User: This site poses a mixed chemical problem. It is a helical surface where greasy side chains and small residues lie among acids and bases, so a binder has to cover the apolar part without leaving charges badly matched. The target is the STAS domain-containing protein from Rhodospirillales, and the starting binder is a nanobody. I number both chains sequentially from the first residue shown, so these are not standard antibody numbers.

Target sequence: MQAAERTYPVDVPGVGHFVFRKRLIRDQIRIQAEAVRITGGPTDDPDLKDISLAMATLIVLIKEAPAGWNVEYLDPLDRDVSAELWKVFGALRVAEDRFRGGA

Starting nanobody: QVQLQESGGGLVQPGGSLRLSCAASGRFKSPKAMSWFRQAPGKEREFVATALWSDGGNFYADSVQGRFTVSRDNAKNTVYLQMNSLKPEDTAVYYCAISESYADFFDAAYWGQGTQVTVSS

Co-folded model of the target and the binder:
């Protein structure tokens, strides 16, 4: 098999269908860099780190999203980050757990 | 000081049901998720289910999807795990855990002592 990009689909109830890239080591580097870009520099605020890491992860790993869906357009002024951010991110993390094998 | 206490474990036949409870006491700084993990003898601890504090929803491992239901009572700081259609493969010590991060709710800050669930004929 050609070294095809490894992707997998995830249905996120109430949001839509996504296709994510399987996370590689270089993606971890990109995610960390993207999180720092989002916050405008390193931060010690645990809530801001939480949100920026989730956003960065989705920015790097989403290959396909529902039409018009974009994590960067979620309302950042709502201190309860949109439930949609956490629905999508949570679905990604559970899907990634499937790659551990042996269950 | 923060304490998590699981209860509701026991011996049950295949196909049976159990309901686990986890009561949290003490002062939490910034709880984001309450989760269930399990560990069978000779195996690594594995994720079972989580309930987020926000409206972000509930999440389940594939091995329990459709059989287990997690719920949370915010007023009592208690999470429940309803386990239906139990199989011998579900035999394990079940741990309650609290994470202080939505971004990594597998990385729990606080752990309970565990409750044994045994599914056997």
């Amino acid at each position: 098999m050609q070294a095809a990009e490894r992707t997998y689909p995830v249905d996120v109830p109430g949001v839509g269908h996504f296709v994510f890239r399987k996370r590689l080591i270089r993606d971890q580097i990109r995610i960390q860099a993207e999180a720092v870009r989002i916050t405008g520099g390193p931060t010690d605020d645990p809530d801001l780190k939480d949100i920026s890491l989730a956003m960065a992860t989705l920015i790097v790993l989403i290959k396909e999203a529902p039409a018009g869906w974009n994590v960067e357009y979620l309302d950042p002024l709502d201190r309860d980050v949109s439930a949609e951010l956490w629905k999508v991110f949570g679905a990604l993390r559970v899907a990634e757990d499937r790659f551990r094998g042996g269950a | 000081q923060v304490q998590l206490q699981e209860s509701g474990g026991g011996l049950v036949q295949p196909g049976g049901s159990l309901r686990l409870s986890c009561a949290a006491s003490g002062r939490f700084k910034s709880p984001k998720a309450m989760s269930w993990f399990r560990q069978a003898p000779g195996k690594e601890r594995e994720f079972v289910a989580t309930a987020l504090w926000s409206d972000g929803g509930n999440f389940y491992a594939d091995s329990v999807q459709g059989r287990f239901t997690v719920s949370r009572d915010n007023a009592k700081n208690t999470v429940y795990l309803q386990m239906n259609s139990l199989k011998p493969e579900d035999t394990a010590v079940y741990y309650c855990a609290i994470s202080e991060s939505y971004a990594d709710f597998f990385d729990a800050a606080y752990w309970g002592q565990g409750t044994q669930v045994t599914v056997s004929s």

What holds the starting complex together?

Reply: All the structures and binding verdicts here are computed, not measured, so whether any of these designs really binds is unknown. In the starting model, the binder's CDR3 does much of the work. Binder S101 hydrogen-bonds to target D50, and the backbones of binder Y102 and A103 do the same. Y102 also lies against target W86, while A103 contacts target D50, L53 and F89. Further along the loop, binder F105 meets target G90, and F106 lies along R93 and D97.

Elsewhere, binder F59 in CDR2 covers target K87, G90, A91 and V94. Two salt bridges flank this surface: binder K32 in CDR1 with target D47, and binder D62 in the framework with target R98.

User: What does L52F+F106L do to affinity for the target? One edit is in CDR2, the other in CDR3.

Reply: It is predicted to raise it, and this variant becomes the incumbent. Binder L52 only grazes target W86, whereas F52 makes fuller contact with it. At position 106, phenylalanine and leucine both lie against target R93 and D97. The neighbouring binder F105 also gains contact with R93 and V94. An aromatic ring facing W86 is a plausible source of the gain, but the edits came together, so neither can be credited yet.

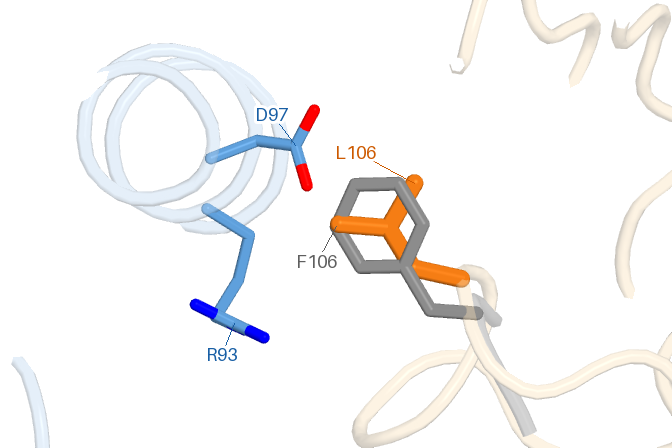
F106L in close-up, with the old side chain gray, the new one orange, and target R93 and D97 blue. Dashes in these pictures mark polar contacts in a single prediction; the text counts only contacts that most of the models share.

User: Does the G56D variant hold on to the target more tightly? That is a CDR2 glycine becoming an acid.

Reply: Seemingly not; its predicted grip loosens, and the incumbent stays. Both G56 and D56 sit at the margin of target A83, W86 and K87, making only slight contact. The contact pattern therefore doesn't explain the loss. One inference is that a charged side chain is poorly suited to a spot beside A83 and W86, even with the basic K87 nearby.

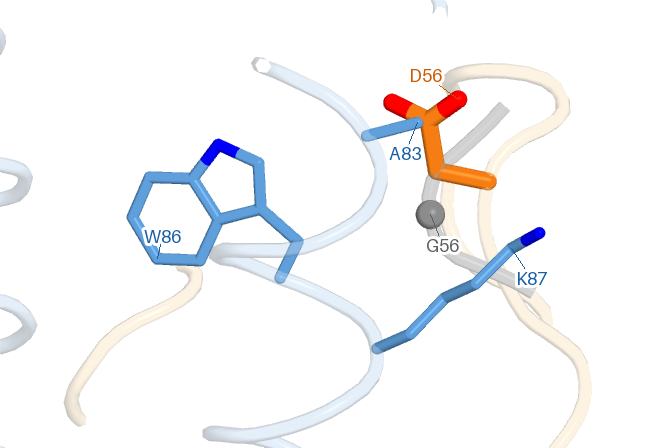
G56D beside target A83, W86 and K87.

User: Is F52L a favourable change for binding the target? It puts leucine back at position 52 while keeping L106.

Reply: No, it is predicted to be unfavourable, and F52 stays in the incumbent. Binder F52 rests against target W86; L52 falls back to a marginal contact. The likely reason is the loss of aromatic surface facing the tryptophan. This variant also separates part of the earlier pair: with L106 in place, F52 is predicted to be better than L52. It doesn't tell us what F106L contributes by itself.

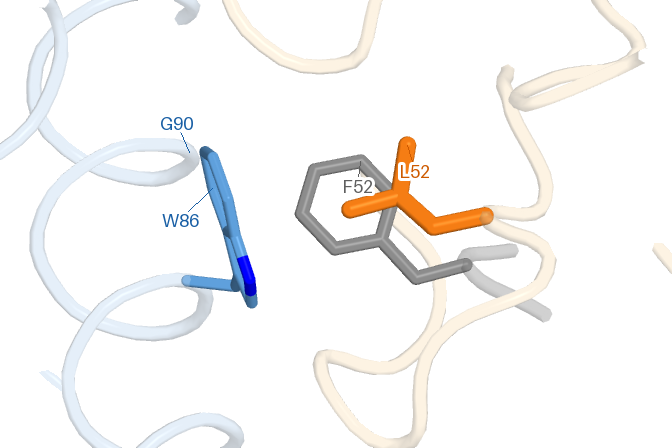
F52L in close-up, with target W86 and G90.

User: Is the F52W variant predicted to be the better binder here? It keeps an aromatic side chain but makes it larger.

Reply: No, it is predicted to be far worse, so the incumbent keeps F52. Binder W52 still lies against target W86, just as F52 does, so the loss can't be put down to a missing contact there. Size is the probable problem: tryptophan is bulkier than phenylalanine and may not fit this part of the interface. Together with F52L, this suggests that position 52 needs an aromatic ring, but one of limited size.

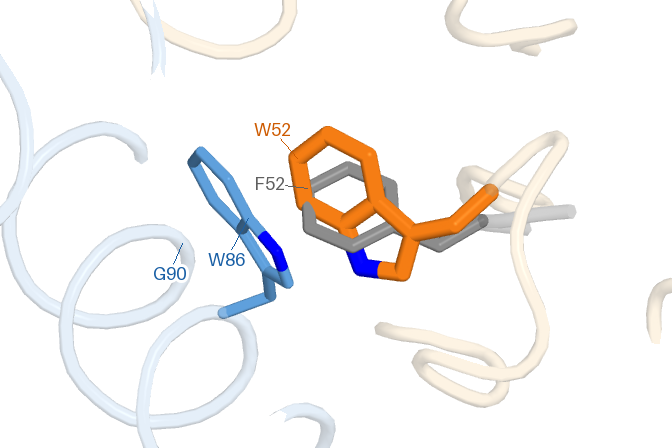
F52W in close-up, with target W86 and G90.

User: I'm planning to introduce G56L. What happens to binding?

Reply: Predicted binding stays put, and the incumbent is retained. Binder G56 only skirts target A83, W86 and K87, while L56 settles against A83 and W86. That extra apolar contact brings no predicted benefit, and the contacts don't say why. The result does show that a side chain larger than glycine can be tolerated here. That makes charge, rather than size alone, the more likely difficulty with D56.

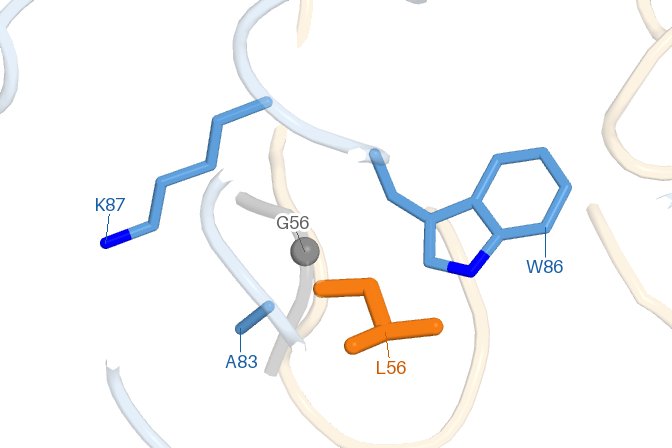
G56L beside target A83, W86 and K87.

User: Does the A103T variant weaken or strengthen the association of the binder with the target? This edit is in the middle of CDR3.

Reply: It is predicted to strengthen it, and A103T joins the incumbent. Binder A103 uses its backbone to hydrogen-bond to target D50 and lies against L53 and F89. T103 keeps all of that, adds a side-chain hydrogen bond to D50, and extends its contacts to D50 and A54. Threonine probably suits this place because it is small and carries both a hydroxyl for the acid and a methyl for the apolar neighbours.

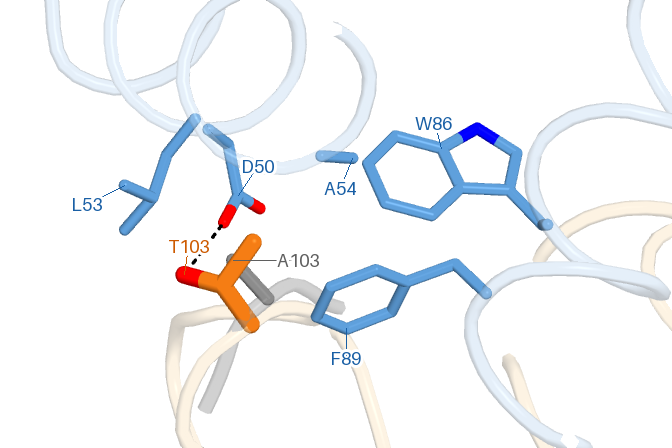
A103T in close-up, with target D50, L53, A54, W86 and F89.

User: What does F105R+L106P do to affinity for the target? Both edits are near the far end of CDR3's contact surface.

Reply: It is predicted to reduce it greatly, and the incumbent is unchanged. Before the edits, binder F105 covers target G90, R93 and V94, and L106 lies against R93 and D97. The variant's interface can't be placed reliably, so no new contacts can be read from it. Replacing an apolar ring with a positive charge near target R93 is a plausible cause of trouble. Still, L106P changes at the same time, and the blame can't be divided.

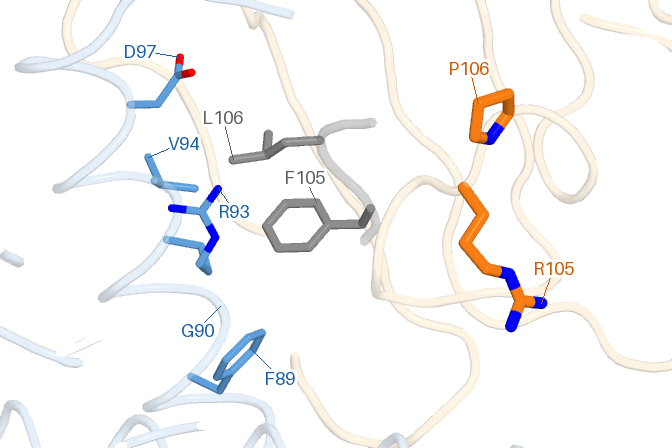
F105R and L106P laid onto the earlier design's pose, near target F89, G90, R93, V94 and D97.

User: Does the S30R variant hold on to the target more tightly? It adds a basic side chain in CDR1.

Reply: Seemingly not; its predicted grip stays similar, and the incumbent keeps S30. Binder S30 is at the fringe of target D47, and R30 does no more than touch the same residue. Opposite charges might be expected to help, but the model shows no salt bridge from R30. Without a firm new contact, a flat result is unsurprising.

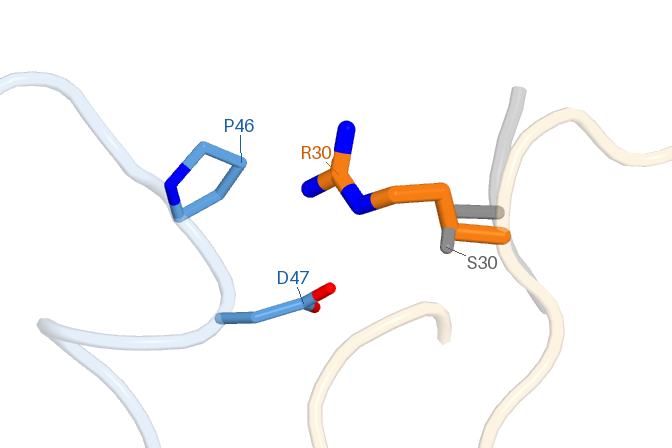
S30R near target P46 and D47.

User: Is Y102I+T103V a favourable change for binding the target? It makes two neighbouring CDR3 residues purely aliphatic.

Reply: No, it is predicted to be strongly unfavourable, and the incumbent remains. Binder I102 still meets target W86, and V103 still covers L53, A54 and F89. What disappears is the bonding to D50: the backbone hydrogen bonds from both positions and the side-chain one from T103. The likely lesson is that apolar cover alone doesn't satisfy this acid. Because the edits are paired, neither one can be singled out.

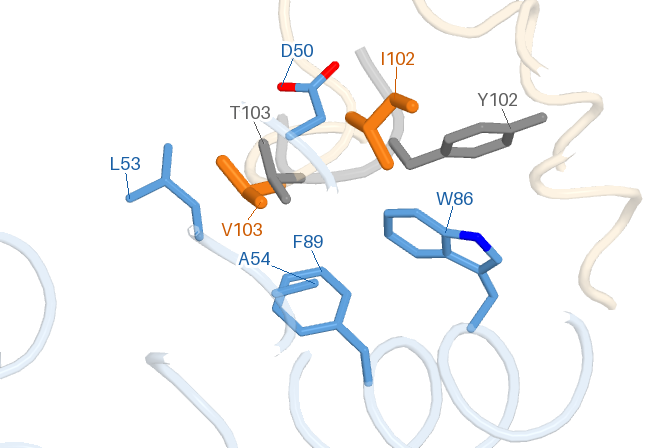
Y102I and T103V in close-up, with target D50, L53, A54, W86 and F89.

User: Is the S54G+G56D variant predicted to be the better binder here? Both edits fall in CDR2.

Reply: No, it is predicted to be worse, and the incumbent is kept. Binder S54 has only a marginal contact with target W86, and G54 has no steady one. D56 now lies more fully against A83 and W86, yet the binder's neighbouring D55 loses its salt bridge with target R79. An acid beside apolar A83 and W86 may again be unfavourable, as in G56D alone. S54G hasn't been isolated, so its share is unknown.

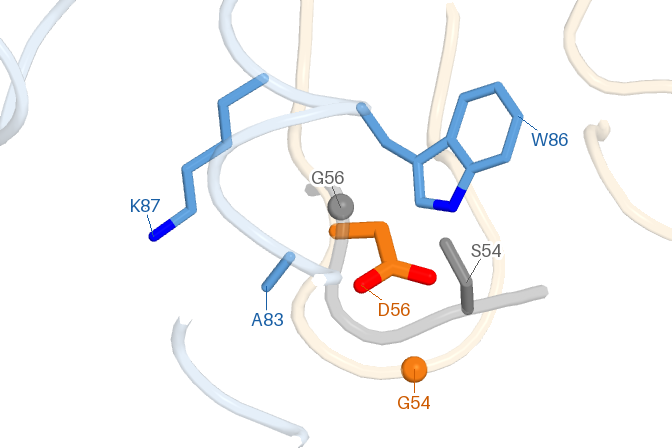
S54G and G56D beside target A83, W86 and K87.

User: I'm planning to introduce D55E. What happens to binding? The charge stays, but the side chain gets longer.

Reply: Predicted binding stays put, and D55 remains in the incumbent. Binder D55 forms a salt bridge with target R79. E55 doesn't keep it and instead lies near D80, a residue of like charge. On paper that looks like a poor exchange, but the predicted outcome hardly moves. The contacts don't explain this; perhaps the R79 pairing contributes little to the overall grip.

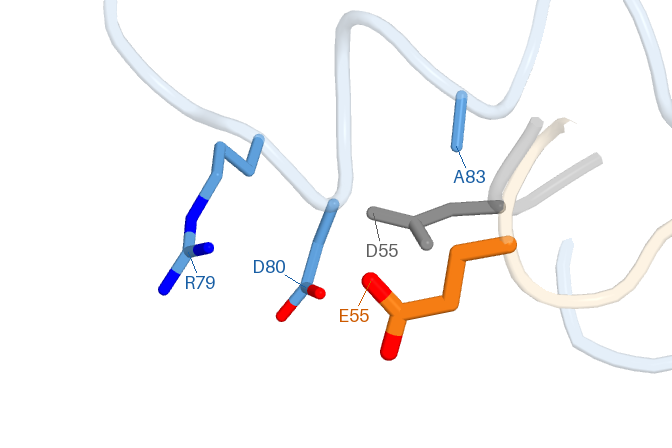
D55E near target R79, D80 and A83.

User: Does the T103W variant weaken or strengthen the association of the binder with the target?

Reply: It is predicted to weaken it severely, so the incumbent keeps T103. Binder W103 retains the backbone hydrogen bond to target D50 and contacts with D50, L53 and F89. It loses the side-chain hydrogen bond and the contact with A54, and binder F105 loses V94. A new salt bridge between binder K32 and D50 doesn't rescue the prediction. Tryptophan is probably too large for a position where alanine is accepted and threonine does better.

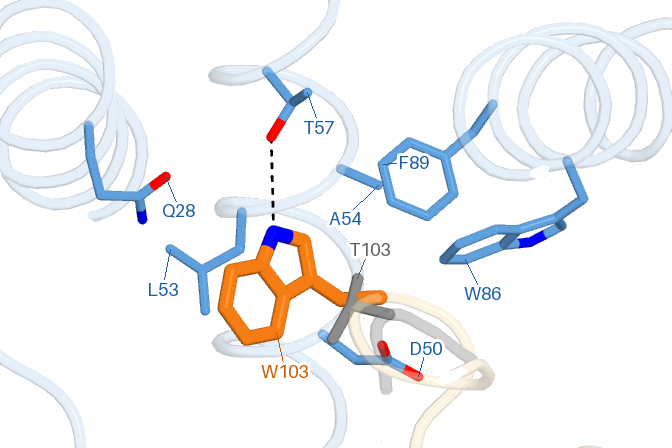
T103W in close-up, with target Q28, D50, L53, A54, T57, W86 and F89.

User: What does S30K do to affinity for the target? It is another basic choice at that CDR1 position.

Reply: It is predicted to leave it alone, and the incumbent still carries S30. Unlike R30, binder K30 does form a salt bridge with target D47, replacing the marginal contact made by serine. Even so, there is no predicted gain. One possible reason is that binder K32 already supplies a positive charge for D47, making a second one redundant.

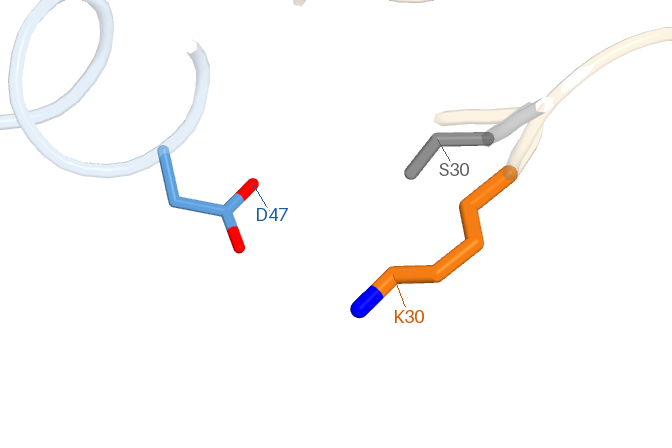
S30K reaching target D47.

User: Does the K29S+D55T variant hold on to the target more tightly? One edit is in CDR1 and the other in CDR2.

Reply: Seemingly not; its predicted grip loosens greatly, and the incumbent stands. Neither K29 nor S29 has a steady contact with the target. Binder T55 rests against target W86 but gives up D55's salt bridge with R79. In the same model, binder F59 loses contact with A91 and V94. That loss of apolar cover may account for part of the decline, though the contacts don't show which edit causes it.

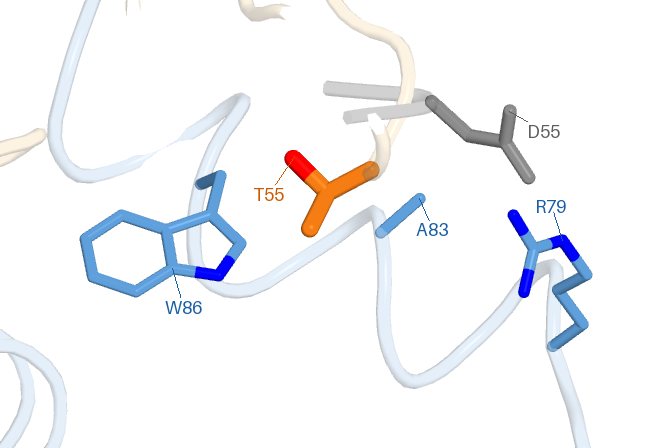
D55T in close-up, with target R79, A83 and W86.

User: Is D55T+G56D a favourable change for binding the target?

Reply: No, it is predicted to be strongly unfavourable, leaving the incumbent unchanged. Binder T55 again swaps the R79 salt bridge for contact with target W86. D56 stays at the margin of A83 and K87. G56D is already predicted to be harmful by itself, so it may contribute here. D55T has appeared only in pairs, which means its own effect remains uncertain.

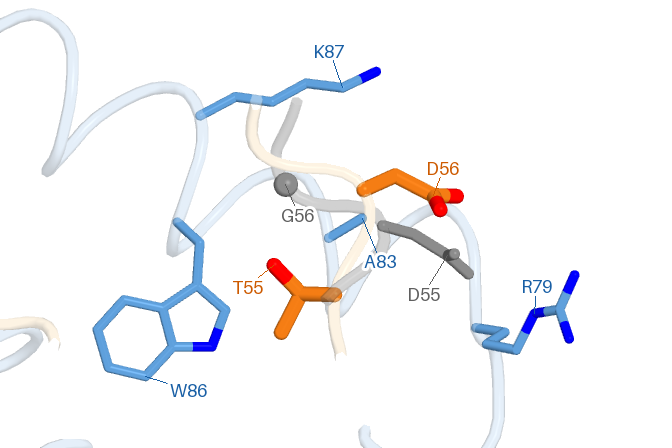
D55T and G56D beside target R79, A83, W86 and K87.

User: Is the F105E variant predicted to be the better binder here? It changes the CDR3 phenylalanine alone.

Reply: No, it is predicted to be far worse, and F105 stays in the incumbent. Binder F105 lies across target G90, R93 and V94. With E105, the interface again can't be placed reliably, so its contacts are unknown. An acid might be imagined to pair with R93, but the prediction gives no support for that. Losing the large apolar ring is the likelier problem, and here no second edit shares the blame.

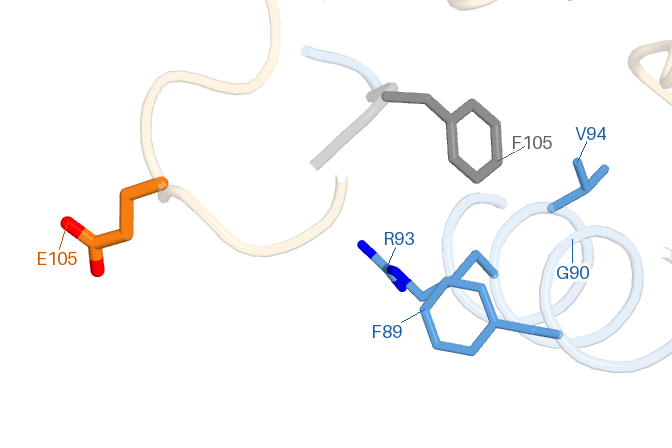
F105E laid onto the earlier design's pose, near target F89, G90, R93 and V94.

User: I'm planning to introduce S101A. What happens to binding? It removes a hydroxyl at the start of the CDR3 contact region.

Reply: Predicted binding increases, and S101A joins the incumbent. This is surprising from the contacts alone: binder S101 hydrogen-bonds to target D50, while A101 only brushes against it. The contacts don't explain the gain. It may be that burying the serine's polar group costs more than its bond returns, since binder Y102 and T103 still hydrogen-bond to D50.

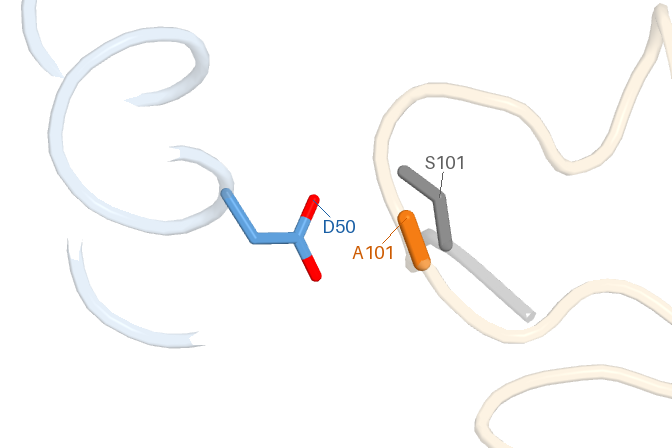
S101A near target D50.

User: Does the F28T variant weaken or strengthen the association of the binder with the target? It replaces an aromatic residue in CDR1.

Reply: It is predicted to do neither, and the incumbent keeps F28. Neither phenylalanine nor threonine at binder position 28 has a steady contact with the target. A small effect is therefore reasonable, as the edit lies away from the modelled interface.

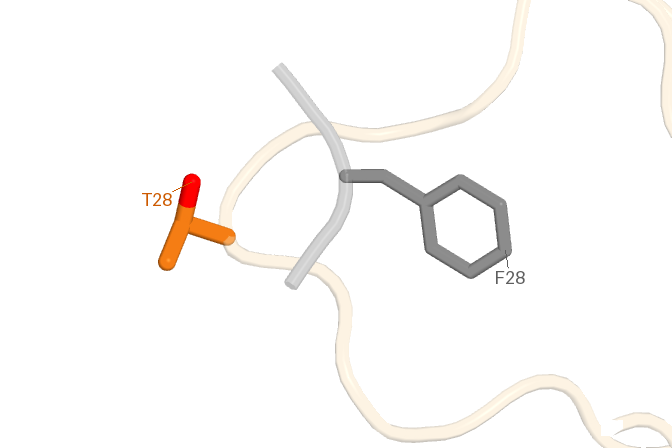
F28T, with the old binder laid onto the new pose and no target residue close enough to draw.

User: Which design is the best overall?

Reply: It is the incumbent carrying L52F, F106L, A103T and S101A, predicted to bind far more strongly than the starting nanobody.

Best design: QVQLQESGGGLVQPGGSLRLSCAASGRFKSPKAMSWFRQAPGKEREFVATAFWSDGGNFYADSVQGRFTVSRDNAKNTVYLQMNSLKPEDTAVYYCAISEAYTDFLDAAYWGQGTQVTVSS

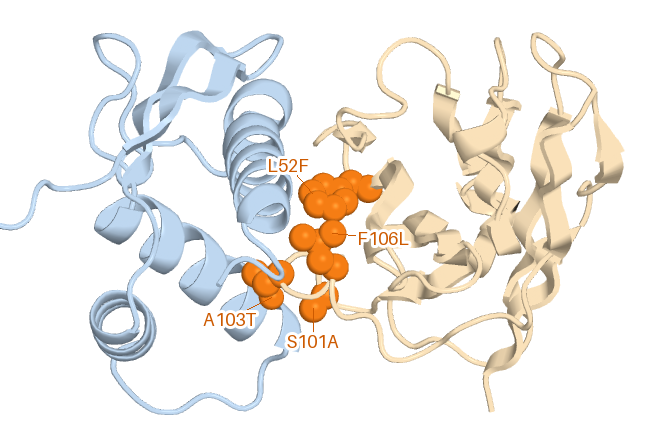
The whole final complex, with the target pale blue, the binder pale orange, and side chains that differ from the start shown as orange spheres.

User: What does this target want from a binder?

Reply: The predictions favor an apolar surface with a few well-placed polar contacts. At binder position 52, they favor phenylalanine against target W86 and G90: leucine is worse, and tryptophan much worse. At 105, keep phenylalanine over G90, R93 and V94, and avoid glutamate. Arginine also failed there, though only alongside L106P. Leucine at 106 belongs to the best design, but its separate benefit over phenylalanine is unproven.

Target D50 needs hydrogen bonding, best served in these predictions by the backbones of binder Y102 and T103 plus T103's side chain. Position 103 favors a small residue with a hydroxyl; alanine is weaker, and tryptophan is far too costly. At 101, alanine is preferred to serine, so one more hydrogen bond isn't automatically better.

Around the edges, avoid aspartate at 56; glycine and leucine are predicted to be equivalent. Keeping an acid at 55 is the cautious choice, since aspartate and glutamate score alike, while threonine has been tried only in failing pairs. Extra positive charge at 30 brings no predicted gain. Binder F59, and the salt bridges from K32 to target D47 and from D62 to R98, are part of the final modelled interface. They are sensible to preserve, although no edit has tested them directly.